# Designing a nanobody against ribosomal protein uL29

The target is the bacterial large ribosomal subunit protein uL29.

Target sequence: MTVKVLEIKDIDKKEIQQRLIEAEEELANLQFQLASHQLDNTAKVRIARRDVAKLRTVLHEIELGIRKPGTKTVPGTKEA

Starting nanobody, numbered sequentially along the chain: QVKLEESGGGLVQAGGSLRLSCAASGSVSILALVGWFRQAPGKEREFVADIILVDGVTYYADSVKGRFTIYRDNYKNTVYLQMNSLKPEDTAVYYCNADNAYSDDEYWGQGTQVTVSS

Modelled complex:
């Protein structure tokens, strides 16, 4: 899953932090699969590394006060 | 636009050390992730190490853990790969790669040759 900064900048800091946790868990799972020769598509690892990097970059900018956090809360997968 | 220029490659004996440099120029403030890949003759390009620029968090391929260290210089737009305890199987062309924080763009250097003799 590719995470774009445009989407990240519109959500609040707590949601960015949650997305980062999820991205790091996905990266760890993919790295394990790669090390155990279970991963067919190594591009997934690279995408996951990029996603983590983007989330950390935006979060760091908010922590430094050079980026104003968004106000949106991202709903779950069910939207009525 | 971002330009990446590698340097520091060369010939070294097994057990030796080299430090590669990746100097970034242009719109460098847009970079989120800088890393190194390598490609030996007849083999696919493989990941070596990368570093998240904003907080310095690194990740290494299992084949280089404990021997290679990636780090950045706060005074220059330069990322380094310190390669210790080099083995003949580390022989490859090493490529610097950088990812844009705000788009799907990525940037590659031209590569620098590392040759490790026994």
């Amino acid at each position: 899953m590719t995470v774009k900064v445009l989407e990240i900048k519109d959500i609040d800091k707590k949601e960015i932090q949650q997305r980062l946790i999820e991205a790091e868990e996905e990266l760890a799972n993919l790295q394990f699969q790669l090390a155990s020769h279970q991963l067919d598509n190594t591009a997934k690892v690279r995408i996951a590394r990029r996603d983590v990097a983007k989330l950390r970059t935006v979060l760091h900018e908010i922590e430094l006060g050079i980026r104003k956090p968004g106000t949106k809360t991202v709903p779950g997968t069910k939207e009525a | 636009q971002v330009k990446l220029e590698e340097s520091g490659g060369g010939l070294v004996q097994a057990g030796g050390s080299l430090r590669l440099s990746c100097a970034a120029s242009g719109s460098v403030s847009i970079l989120a992730l800088v890393g190194w890949f390598r490609q030996a003759p007849g083999k696919e390009r493989e990941f070596v190490a990368d570093i998240i620029l904003v907080d310095g968090v690194t990740y290494y391929a299992d084949s280089v853990k404990g021997r290679f260290t990636i780090y950045r210089d706060n005074y220059k737009n330069t990322v380094y790969l310190q390669m210790n305890s080099l083995k003949p199987e580390d022989t490859a062309v090493y490529y610097c790669n950088a990812d844009n924080a705000y788009s799907d763009d990525e940037y590659w250097g031209q590569g620098t040759q590392v040759t490790v003799s026994s």

All structures and binding outcomes here are computed predictions, not measurements.

## 1. Asp99Glu

The nanobody's Asp99, in CDR3, forms salt bridges with target Arg46 and Arg50. Lengthening it to glutamate is predicted to be harmless. Glu99 keeps the Arg46 bridge and still rests against Arg50, though without that second bridge. The starting design remains the incumbent, the best design so far.

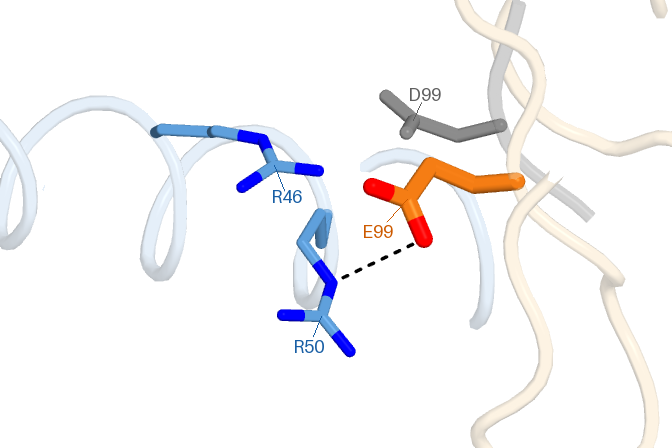
Asp99Glu beside target Arg46 and Arg50, with the old side chain gray, the new one orange and target residues blue. Dashes in these pictures mark polar contacts in a single prediction; a bond that most other predictions lack is treated as absent in the text.

## 2. Val57Asp

In CDR2, Val57 lies against target Arg56. Aspartate here is predicted to be helpful, and this variant becomes the incumbent. Asp57 forms salt bridges with target Arg49 and Arg56, plus a backbone hydrogen bond to Arg49. Pairing a carboxylate with two arginines probably outweighs the packing lost nearby.

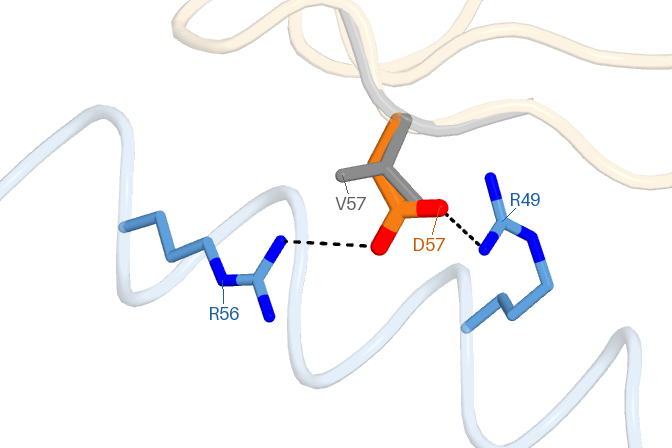
Val57Asp near target Arg49 and Arg56, with the old binder laid onto the new pose.

## 3. Ile30Ser and Asp57Val

Ile30, in CDR1, has no steady target contact, while Asp57 bridges the two arginines. Together, the mutations are predicted to be damaging. Ser30 makes no steady contact either, and Val57 only grazes target Arg56. Since this undoes the previous gain, the lost aspartate is the likelier cause.

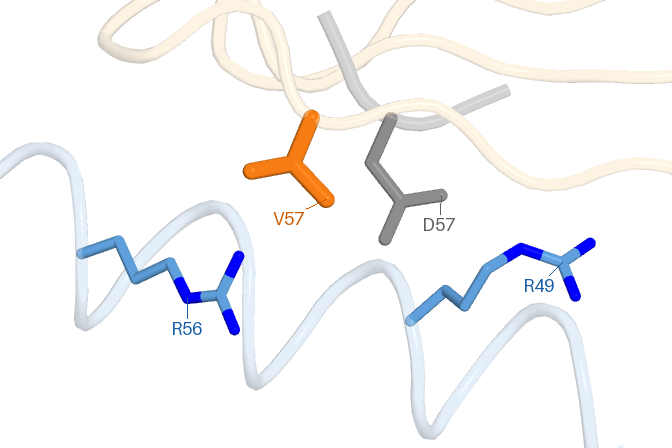
Asp57Val with target Arg49 and Arg56.

## 4. Asp57Tyr

Tyrosine replaces the same aspartate that pairs with target Arg49 and Arg56. The swap is predicted to be harmful. Tyr57 leans on Arg56, but both salt bridges and the backbone hydrogen bond disappear. Aromatic packing seems a poor substitute for those polar interactions.

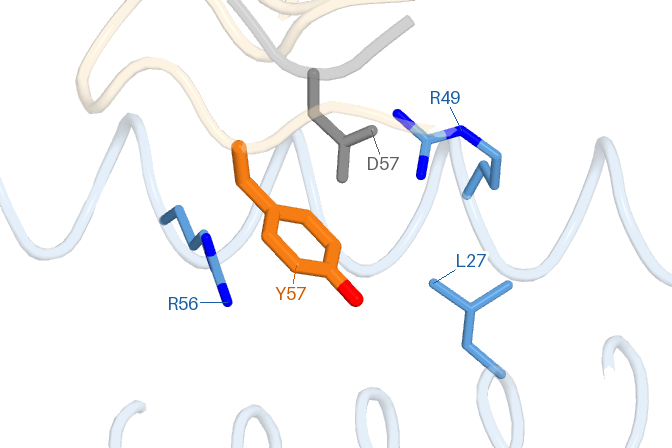
Asp57Tyr among target Leu27, Arg49 and Arg56.

## 5. Leu33Pro

Leu33, in CDR1, sits against target Arg50 and Ala53. Proline is predicted to be damaging. It touches the same two residues, but the neighboring nanobody Ala32 loses contact with target Lys54. Proline restricts the backbone and lacks an amide hydrogen, so it may distort the loop.

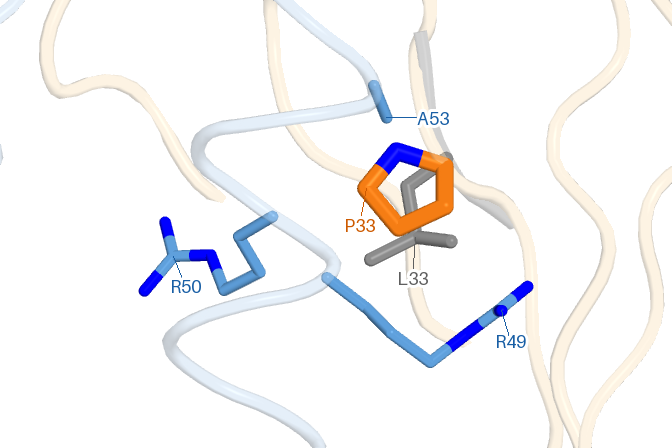
Leu33Pro facing target Arg49, Arg50 and Ala53.

## 6. Asp50Glu

Asp50, in CDR2, touches target Arg49 and forms a salt bridge with it. Although conservative, this mutation is predicted to be harmful. Glu50 preserves both interactions, but the nanobody's Asp57 loses its salt bridge and hydrogen bond to Arg49. The extra methylene may upset the geometry that lets two acids share one arginine.

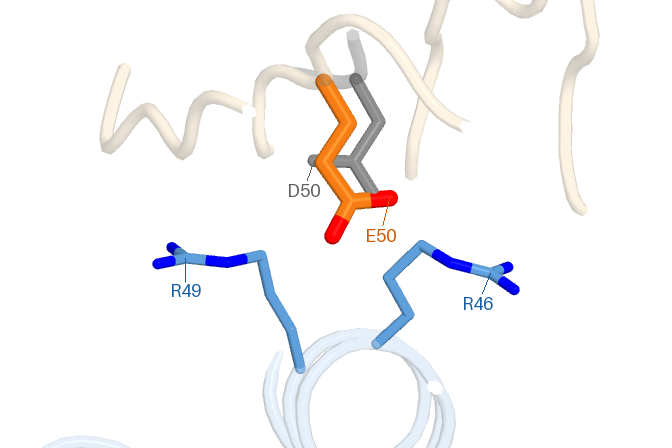
Asp50Glu near target Arg46 and Arg49.

## 7. Ser29Gly and Asp57Ser

Ser29, in CDR1, only brushes target Glu61, whereas Asp57 engages Arg49 and Arg56. The pair is predicted to be tolerated, and the incumbent stays. Gly29 has no steady contact. Ser57 gives up the salt bridges but keeps the backbone hydrogen bond and adds another to Arg49. A small polar residue may therefore suffice where valine and tyrosine do not, although the glycine could be compensating.

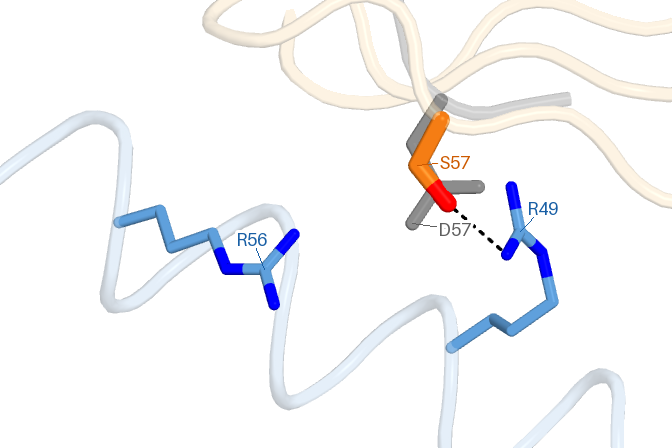
Asp57Ser with target Arg49 and Arg56.

## 8. Asp104Glu

In the incumbent, CDR3's Asp104 scarcely reaches target Lys54. Glutamate is predicted to be harmless, with no gain worth keeping. The longer side chain does form a salt bridge with Lys54, but the cost of displacing water from both charges may cancel the benefit.

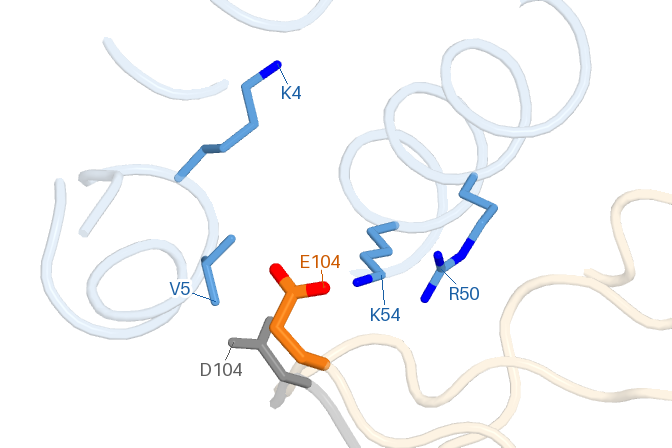
Asp104Glu near target Lys4, Val5, Arg50 and Lys54.

## 9. Ser29Gly and Leu33Met

Ser29 grazes target Glu61, and Leu33 contacts Arg50 and Ala53. This combination is predicted to be advantageous, so both mutations enter the incumbent. Met33 extends its packing to target Arg49, Gly29 makes no steady contact, and the nanobody's Ile30 now meets Glu61. Flexible methionine may fit well along the arginines' hydrocarbon stems, while glycine may let CDR1 settle. Neither mutation is tested alone, so the credit cannot be divided.

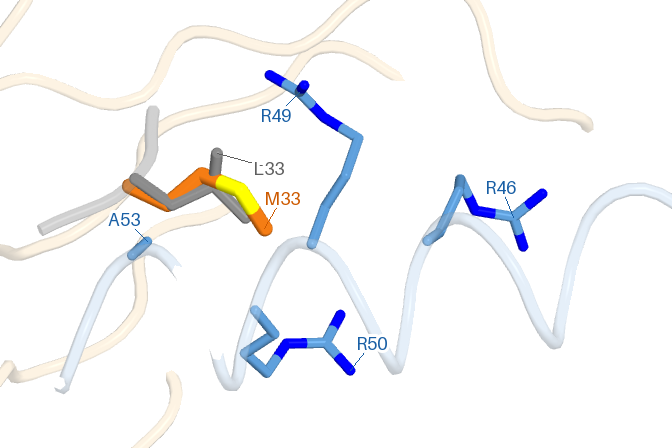
Leu33Met facing target Arg46, Arg49, Arg50 and Ala53.

## 10. Asn100Asp

Asn100, in CDR3, has only marginal contact with target Lys54. Adding a negative charge is predicted to be tolerated but is not carried forward. Asp100 is just as peripheral and forms no salt bridge, which probably explains why little changes.

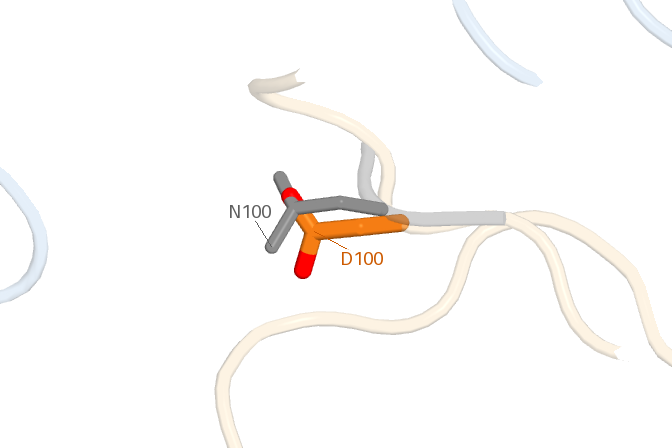
Asn100Asp, with no target residue close enough to be drawn.

## 11. Ile52Phe and Tyr102His

Ile52, in CDR2, touches target Arg49 and Ala53. Tyr102, in CDR3, lies against target Val58, Glu61 and Arg67 and hydrogen-bonds to Glu61. Changing both is predicted to be harmless, leaving the incumbent in place. Phe52 additionally reaches target Val52 and Arg56. His102 hydrogen-bonds to Glu61 and Arg67 but leaves Val58, and the nanobody's Ile30 loses Glu61. Gains and losses may balance.

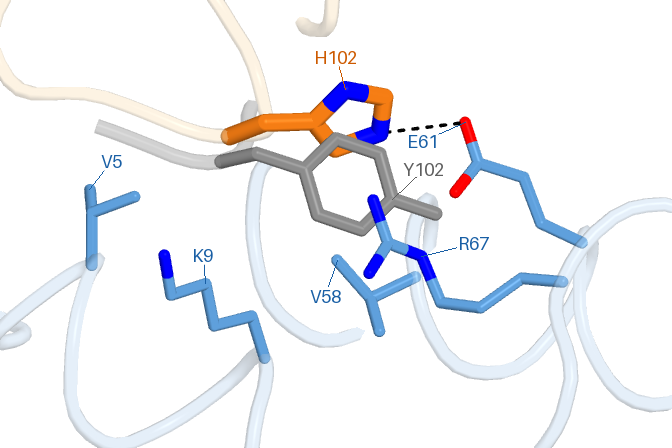
Tyr102His among target Val5, Lys9, Val58, Glu61 and Arg67.

## 12. Thr58Tyr and Tyr102Gln

Thr58, in CDR2, hardly touches target Arg49, while Tyr102 spans Val58, Glu61 and Arg67. These mutations are predicted to be tolerated, and neither is kept. Tyr58 remains marginal, and Gln102 retains only the hydrogen bond to Glu61. Elsewhere contacts shift: the nanobody's Ala101 gains a backbone hydrogen bond to target Arg67 as Ser103 loses one to Lys54. The ring at position 102 appears dispensable.

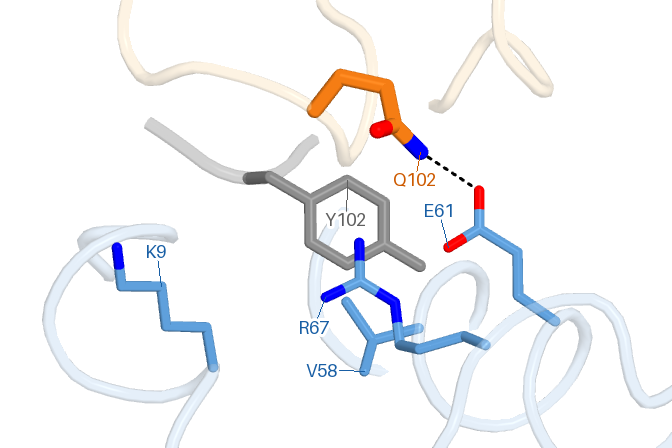
Tyr102Gln near target Lys9, Val58, Glu61 and Arg67.

## 13. Ile52Phe

Now Ile52, which rests on target Arg49 and Ala53, changes alone. Phenylalanine is predicted to be harmless, and the incumbent holds. The ring again adds contacts with target Val52 and Arg56. There seems to be room for a larger hydrophobic residue, but little reward for it.

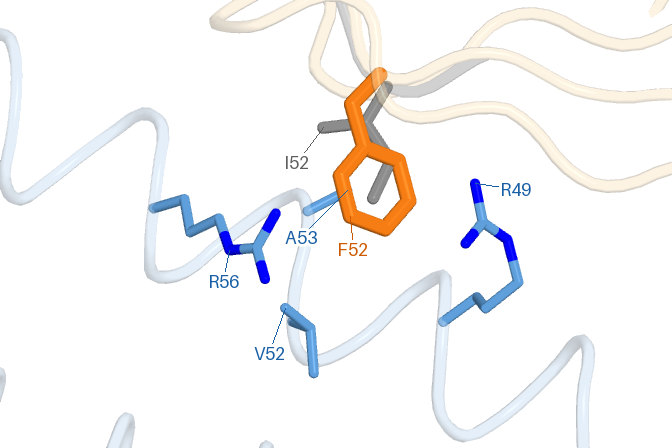
Ile52Phe against target Arg49, Val52, Ala53 and Arg56.

## 14. Asp99Tyr, Tyr102Leu and Asp104Glu

In CDR3, Asp99 forms a salt bridge with target Arg50, Tyr102 contacts Val58, Glu61 and Arg67, and Asp104 skims Val3, Val5 and Lys54. The triple mutation is predicted to be helpful and becomes the incumbent.

Tyr99 lies against target Arg50 and hydrogen-bonds to it. Leu102 keeps Val58 and Arg67 but releases Glu61, and Glu104 bridges to Lys54. Tyrosine can offer arginine both a flat surface and a polar partner, while leucine suits a nonpolar valine. Asp104Glu alone made no difference earlier, which points toward the other two mutations or the combination.

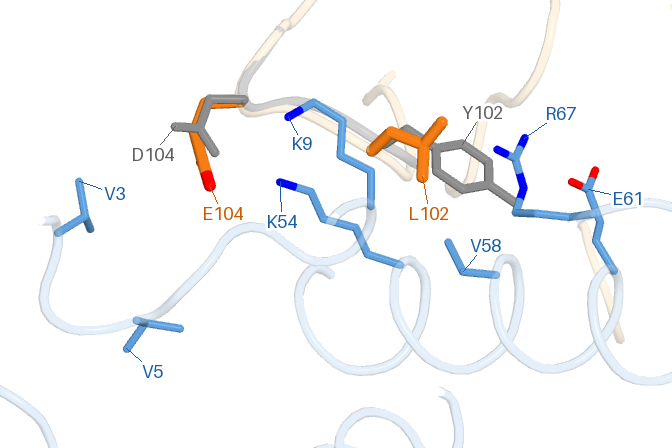
Tyr102Leu and Asp104Glu near target Val3, Val5, Lys9, Lys54, Val58, Glu61 and Arg67.

## 15. Ile30Asp and Tyr99Met

Ile30 now rests on target Thr57 and Glu61, and Tyr99 engages Arg50. Replacing both is predicted to be tolerated, without displacing the incumbent. Asp30 gains a salt bridge to target Arg67 but sits near the like-charged Glu61, so attraction and repulsion may offset each other. Met99 lies along target Arg50 and Lys54, and the nanobody's Glu106 picks up a bridge to Arg50, perhaps covering for the lost hydrogen bond.

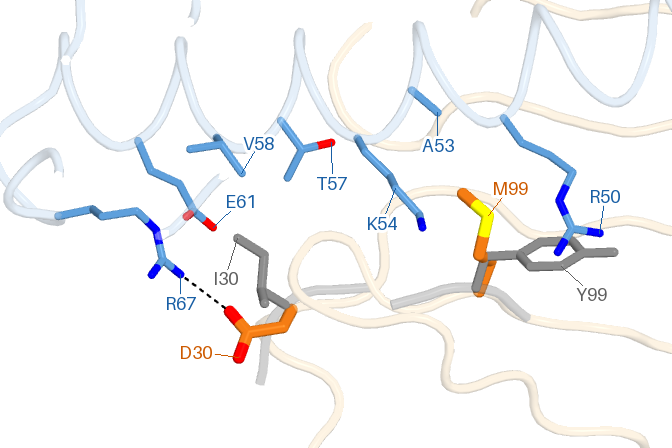
Ile30Asp and Tyr99Met with target Arg50, Ala53, Lys54, Thr57, Val58, Glu61 and Arg67.

## 16. Leu31Tyr

Leu31, in CDR1, makes only slight contact with target Thr57. Tyrosine is predicted to be severely damaging. Tyr31 has no steady target contact, and despite some gains elsewhere, three neighbors each lose a target partner: Ile30 loses Glu61, Ala32 loses Lys54 and Met33 loses Ala53. Leu31 may support the loop's shape in a way the bulkier ring cannot.

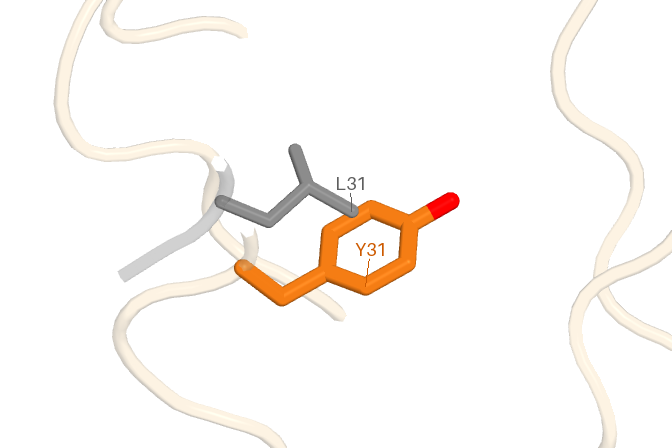
Leu31Tyr, with no target residue near enough to be shown.

## The resulting design

The best design is variant 14, which carries Ser29Gly, Leu33Met, Val57Asp, Asp99Tyr, Tyr102Leu and Asp104Glu. It is predicted to be far better than the start, with moderate confidence in the modelled interface.

Final sequence: QVKLEESGGGLVQAGGSLRLSCAASGSVGILAMVGWFRQAPGKEREFVADIILVDGDTYYADSVKGRFTIYRDNYKNTVYLQMNSLKPEDTAVYYCNAYNALSEDEYWGQGTQVTVSS

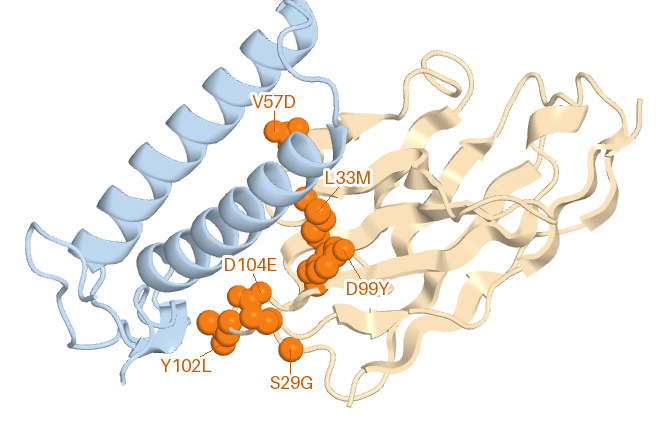
The final complex, with the target pale blue, the nanobody pale orange and side chains that differ from the start as orange spheres.

## What this target wants from a binder

The modelled interface centers on a positively charged helical face, formed by target Arg49, Arg50, Lys54 and Arg56 around the small Ala53.

In CDR2, the predictions favor short acidic side chains. Nanobody Asp50 and Asp57 share target Arg49, while Asp55 and Asp57 pair with Arg56. Serine may serve at position 57, and position 52 accepts isoleucine or phenylalanine over target Ala53.

In CDR1, they favor Met33 against target Arg49, Arg50 and Ala53, together with Gly29 and the original Leu31. CDR3 is more permissive. Its favored combination places Tyr99 on target Arg50, Leu102 on Val58 and Arg67, and Glu104 at Lys54.

The predictions disfavor valine or tyrosine at nanobody position 57, glutamate at 50, proline at 33 and especially tyrosine at 31. Extra contacts alone do not ensure a predicted gain, and a residue that hardly meets the target may still hold its neighbors in place.